The starting design is a 90-residue minibinder modelled against an F-box associated domain-containing protein from Brassica. Its first strand pairs with the target's C-terminal strand, while its other strands and loops cover the neighboring sheet. All structures and outcomes here are computed rather than measured, so the predicted effects on binding may be mistaken.

Target: MFEFSCVIENVRYYYGDKGFLWYDEKLKDWRTINGLGLLVRHCRGGSGKIEMADYSGKLLMIWDKYKQYKHHPEKKIWCALIAFEKRNNDDEVWGKVEWANIVRTVPNSCVLLRSEIQAV

Starting binder: QKKKKKKKYKVQIFKFKDLENGSILLIIIVIPNKNGKDKPPFTLKDAKEIKKKLGLKKKPQILQDKDGPIPIIIVPIDEEEEEEEEEEEQ

A model of the two together, with the target as the first chain:
Amino acid sequence: MFEFSCVIENVRYYYGDKGFLWYDEKLKDWRTINGLGLLVRHCRGGSGKIEMADYSGKLLMIWDKYKQYKHHPEKKIWCALIAFEKRNNDDEVWGKVEWANIVRTVPNSCVLLRSEIQAV
Amino acid sequence: QKKKKKKKYKVQIFKFKDLENGSILLIIIVIPNKNGKDKPPFTLKDAKEIKKKLGLKKKPQILQDKDGPIPIIIVPIDEEEEEEEEEEEQ
């Protein structure tokens, strides 16, 4: 079971077995992010490994997804950009997938290791 | 005077490894410097510049279309190491 987190504009975000959560500092607790149910189902279609990064205030995600056919030797690497919006006087966080696409087809043996940010 | 080595790009690098043969794949995503999405379209020249600054030799691929806001550079590390210098005809 994999767990991933990142901080975007001082809000902590988490992805795991219960989907996407944000940490509500007022309640000192993790709360479900609304609007991302389809994304969760898609992300669970692969190895379960993802990476999350801050893309200028939005969530950048990358993950793998196996093809439906048994014994297919290749999988798809997906990338998405998610925008967050607080609603109802900051009591709710809503996510919207603004963009998602297949980046590359790779062998099933190809695994996501880590990510890093660099200025060049 | 300003320094000539000012950084032009901020990039997020995702590293993948093929566990069967050890090949490395980089997916490099260019992040906007100014919180906006108003930058000009990302070109092959931009991708070659980033590749050189990262010390990569393989030919980059640009995955940016009219539907995507994100310039994505895909660099297979263990393939075609010297091809890009041969493509710059004199």

Each variant is compared with the parent, the best design so far. Replacements are always in the binder.

## Variant 1

Problem. Binder K7, in a loop, touches target A119 and V120. K15, in the first strand, pairs with target L113 and R114 and leans on L113. What does K7P/K15V do?

Solution. The calculation has no preference, and the parent stays. P7 touches only A119, and V15 shifts its side-chain contact to R114. The pairing survives, as expected for hydrogen bonds made by the backbone.

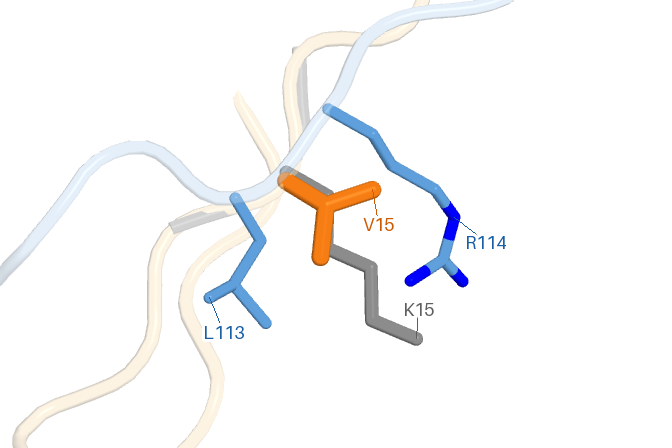
K15V beside target L113 and R114, with the old side chain gray, the new one orange and the target's residues blue. The close-ups each come from a single predicted structure, whose polar contacts are dashed; some don't hold up in repeat predictions, and the text doesn't count them.

## Variant 2

Problem. Binder loop residue I31 rests against target Y55, and K7 against target A119 and V120. How does K7P/I31D fare?

Solution. It comes out level with the parent and is set aside. P7 keeps the lysine's contacts, while D31 stays on Y55 and hydrogen-bonds to target S56. The new bonds may only repay the cost of taking a carboxylate out of water.

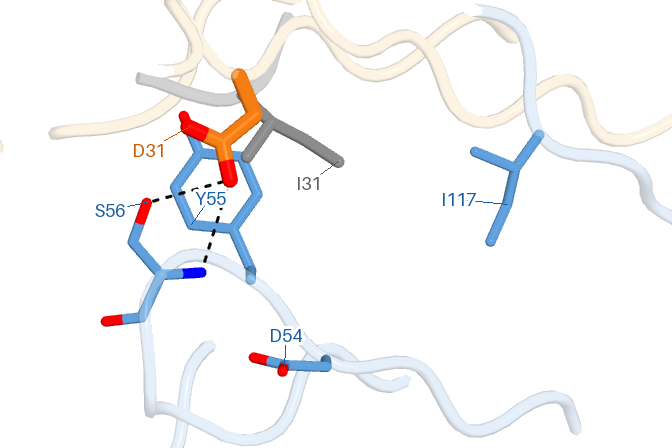
I31D with target D54, Y55, S56 and I117.

## Variant 3

Problem. In the first strand, binder Q12 touches target A53 and L60 and hydrogen-bonds to target S115 and the E116 backbone. Loop residue P76 grazes target R104. What follows from Q12H/P76E?

Solution. The pair is neither favored nor disfavored, so the parent stands. H12 contacts target A53 and I117 and bonds to the D54 backbone, apparently trading one polar anchor for another. E76 forms a salt bridge with R104, but such pairs often add little when exposed to water.

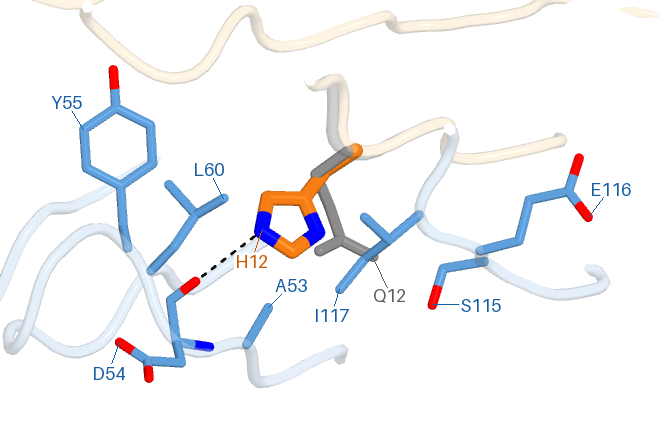
Q12H among target A53, D54, L60, S115, E116 and I117.

## Variant 4

Problem. Binder I29, in the second strand, lies against target Y55 and L60, and loop residue P69 against target W99. How does I29V/P69G compare?

Solution. The calculation sees little difference, and the parent is retained. G69 nearly loses W99, so that contact seems dispensable here. V29 reaches both Y55 and L60, probably because valine keeps isoleucine's strand-friendly β-branched shape.

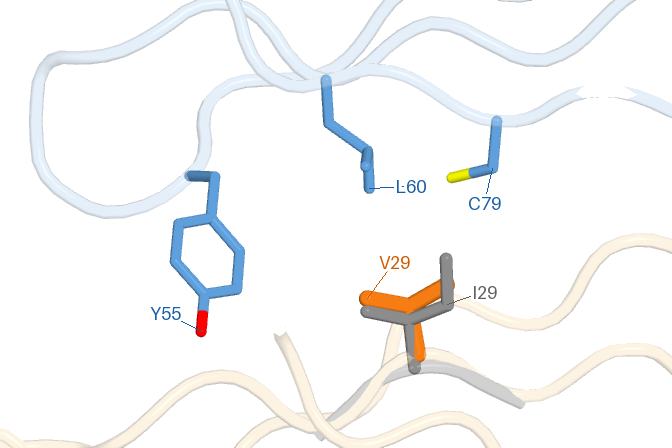
I29V near target Y55, L60 and C79.

## Variant 5

Problem. Binder K10, in the first strand, touches target I117, while loop residue G68 has no steady partner. What is the effect of K10L/G68I?

Solution. This variant is favored by the calculation and becomes the parent. L10 spans target I117 and A119, and I68 settles against target W99 and N101. Both plausibly bury more nonpolar surface, although their contributions cannot be separated.

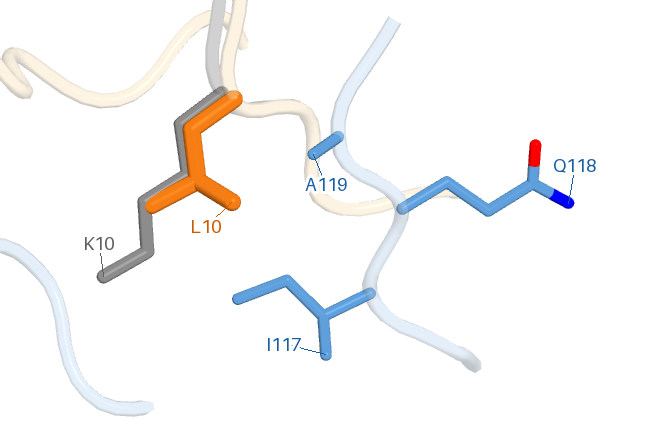
K10L alongside target I117, Q118 and A119.

## Variant 6

Problem. Binder loop residue E20 touches target S109, and I29 meets target Y55 and L60. How is E20Y/I29L judged?

Solution. The calculation disfavors it, and it is dropped. Y20 only brushes S109, and L29 keeps L60 but loses Y55. Leucine branches farther from the backbone than isoleucine or valine and may fit less well, though E20Y could also be responsible.

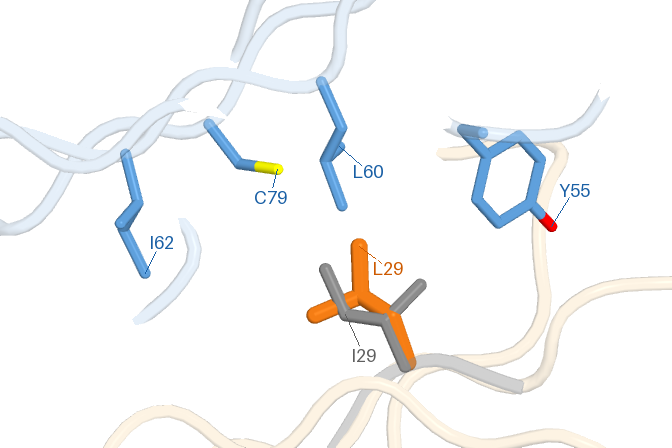
I29L with target Y55, L60, I62 and C79.

## Variant 7

Problem. In the current parent, binder Q12 touches target A53 and I117 and hydrogen-bonds to the target's E116 backbone. P69 rests on target W99. What happens with Q12M/P69I?

Solution. The parent stays, since this pair is disfavored. M12 adds contact with target Y55 and L60 but cannot supply the hydrogen bond, and I69 has no steady partner. Losing the polar anchor may matter, as may fitting a bulky branched residue into the loop.

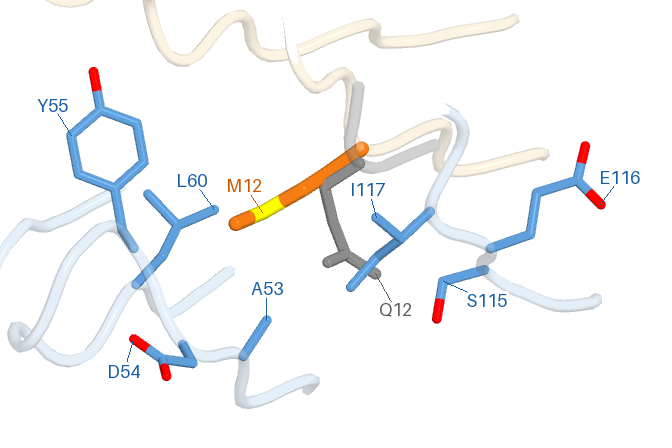
Q12M amid target A53, Y55, L60, E116 and I117.

## Variant 8

Problem. Binder K7 contacts target A119 and V120, whereas loop residue P60 makes no lasting contact. Where does K7P/P60I land?

Solution. The calculation favors it, and both replacements are carried forward. P7 keeps the same partners and I60 finds none, so the contacts do not explain the gain. Earlier variants containing K7P were level, which hints at P60I, perhaps acting through the binder's own fold, but it is not tested alone.

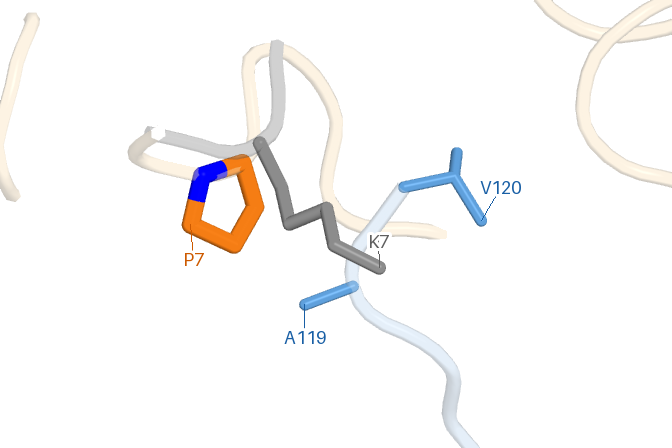
K7P next to target A119 and V120.

## Variant 9

Problem. In one binder loop, D67 skims target W99 and N101, and P69 lies against W99. What does D67E/P69K bring?

Solution. It is disfavored by the calculation and discarded. E67 gains a backbone hydrogen bond to N101, but K69 hardly reaches W99. Glycine also gave up that contact in a variant that came out level, so any cost at position 69 may have more to do with loop shape.

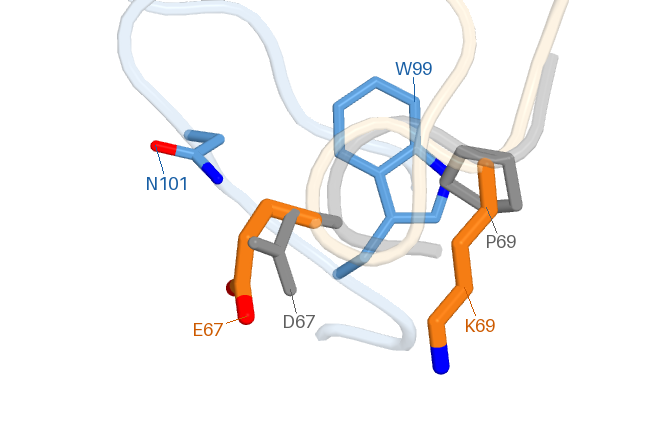
D67E/P69K by target W99 and N101.

## Variant 10

Problem. Binder K15 leans on target L113, close to the like charge of target R114. Loop residue E85 has no steady contact. How does K15V/E85V perform?

Solution. The result is essentially a tie, leaving the parent in place. V15 keeps the strand pairing and touches R114, while V85 remains without a partner. Removing the like charge brings no evident benefit, perhaps because water already screens it.

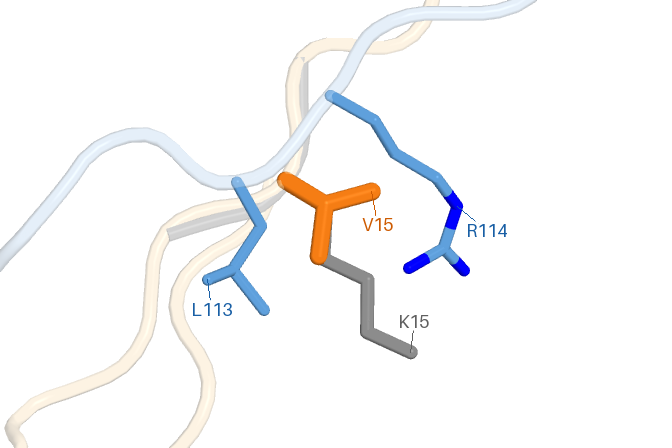
K15V with target L113 and R114.

## Variant 11

Problem. Binder K53, in the helix, touches target V120, and loop residue I77 grazes target C110. What comes of K53Y/I77V?

Solution. The calculation disfavors the change, so neither replacement is kept. Y53 still touches V120, and V77 loses its faint contact. These small shifts explain little, though lysine might better suit the free carboxylate where the modelled target chain ends.

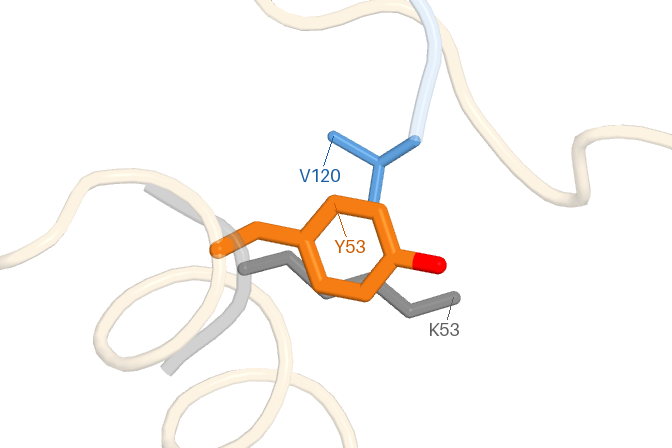
K53Y beside target V120.

## Variant 12

Problem. Binder Q61, in the third strand, hydrogen-bonds to target R104. Loop residue I70 lies against target Y55 and W99. How does Q61N/I70E rate?

Solution. This pair is disfavored and left behind. The shorter N61 loses the hydrogen bond, and E70 keeps Y55 but not W99. Either the reduced reach or a charge placed on an aromatic patch could account for the result.

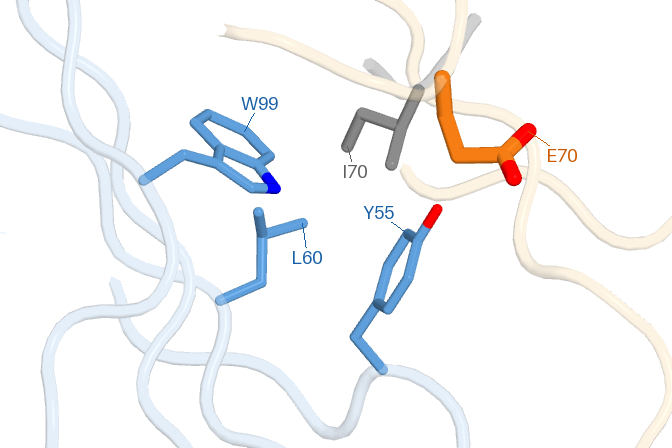
I70E near target Y55, L60 and W99.

## Variant 13

Problem. Binder Q12 touches target A53 and I117 and bonds to the target's E116 backbone, while I68 covers target W99 and N101. What does Q12G/I68L do?

Solution. The calculation strongly disfavors it, and the parent remains. G12 scarcely meets E116 and I117, and L68 retains only W99. Glycine removes both packing and the side-chain hydrogen bond and tends to destabilize strands, making it the likelier cause, although I68L may contribute.

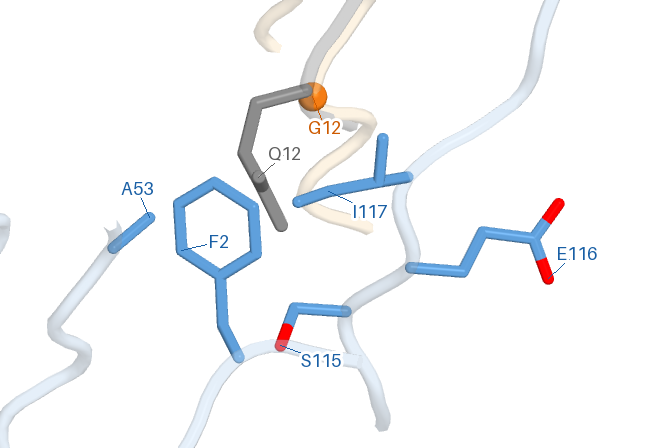
Q12G with target A53, S115, E116 and I117.

## Variant 14

Problem. In the first strand, binder L10 touches target I117 and A119, and V11 pairs with and leans on target Q118. What is the verdict on L10R/V11A?

Solution. Neither design is preferred, so the parent continues. R10 keeps I117, and A11 keeps the backbone pairing while touching target V120. Arginine's long stem may partly substitute for leucine. The tie hints that G68I mattered more in variant 5, without proving it.

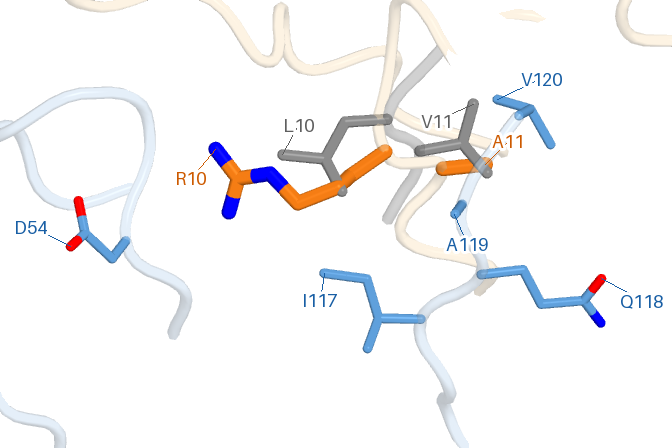
L10R/V11A along target I117, Q118, A119 and V120.

## Variant 15

Problem. Binder K15 sits against target L113 near R114, and D67 lightly touches target W99 and N101. How does K15F/D67E turn out?

Solution. It is about even with the parent and is not adopted. F15 preserves the pairing and lies against target R114 and E116, while E67 hydrogen-bonds to N101. Position 15 appears to matter mainly for its backbone. That D67E is tolerated here casts suspicion on P69K in variant 9.

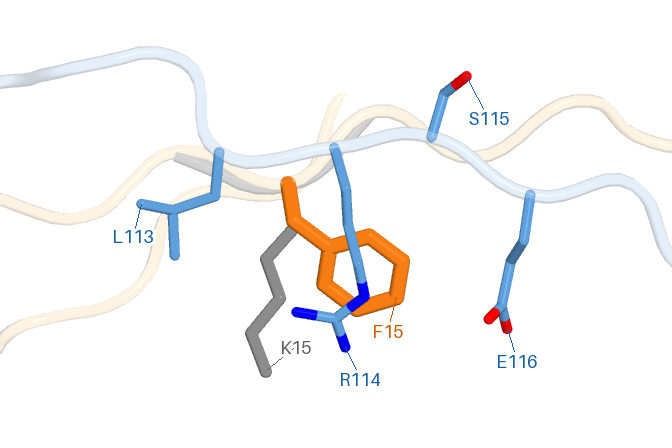
K15F beside target L113, R114, S115 and E116.

## Variant 16

Problem. In the first strand, binder I13 pairs with target E116 and leans on target Q118, and D18 hydrogen-bonds to target S109. What results from I13A/D18A?

Solution. Disfavored by the calculation, it leaves the parent unchanged. A13 keeps the pairing but loses Q118, A18 cannot make the side-chain bond, and binder Q12 loses its bond to E116. The paired strand probably needs support from side chains as well as backbone.

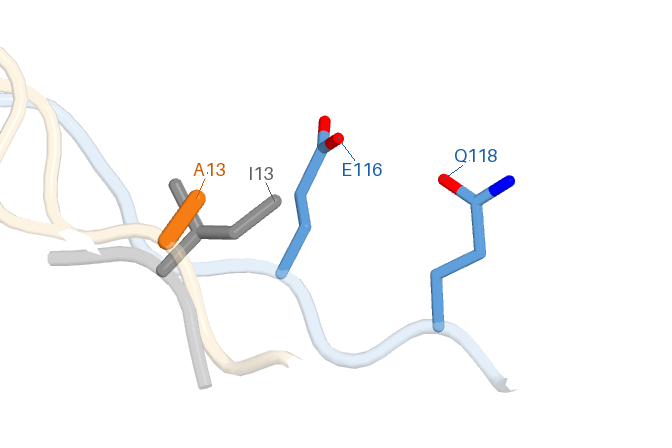
I13A with target E116 and Q118.

## The final design

The best design overall is variant 8, carrying K7P/K10L/P60I/G68I. The calculation favors it over the start by a large margin, and its predicted interface is confident.

Final binder: QKKKKKPKYLVQIFKFKDLENGSILLIIIVIPNKNGKDKPPFTLKDAKEIKKKLGLKKKIQILQDKDIPIPIIIVPIDEEEEEEEEEEEQ

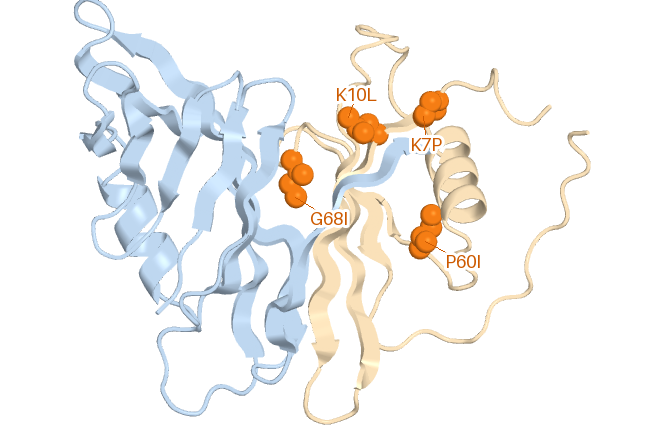
The final complex, with the target pale blue, the binder pale orange and the side chains that differ from the start as orange spheres.

## What this target wants

The predictions favor a binder whose residues 8 to 19 run along target V120 to S109, held by backbone hydrogen bonds. Binder position 15 accepts lysine, valine or phenylalanine. Position 12 seems to need a side chain that both packs and hydrogen-bonds, such as glutamine or histidine. Binder F14 and F16, never varied, cover the target's sheet around L60, I62, I77 and L112.

Beside that strand, the predictions favor nonpolar cover for target Y55, L60 and W99, with a β-branched residue at binder position 29 and isoleucine at 68 and 70. Hydrogen bonds from binder D18 and Q61 to target S109 and R104 look worth keeping. P7, L10 and I60 belong to the favored combination, though their individual value is unresolved.

Because replacements came in pairs, the cautions are inferences. The predictions argue most strongly against glycine at binder position 12, and also against trimming I13, D18 or Q61, a charge at 70, long or bulky side chains at 69 and tyrosine at 53. Extra polar contacts around the rim bring no evident gain in predicted binding.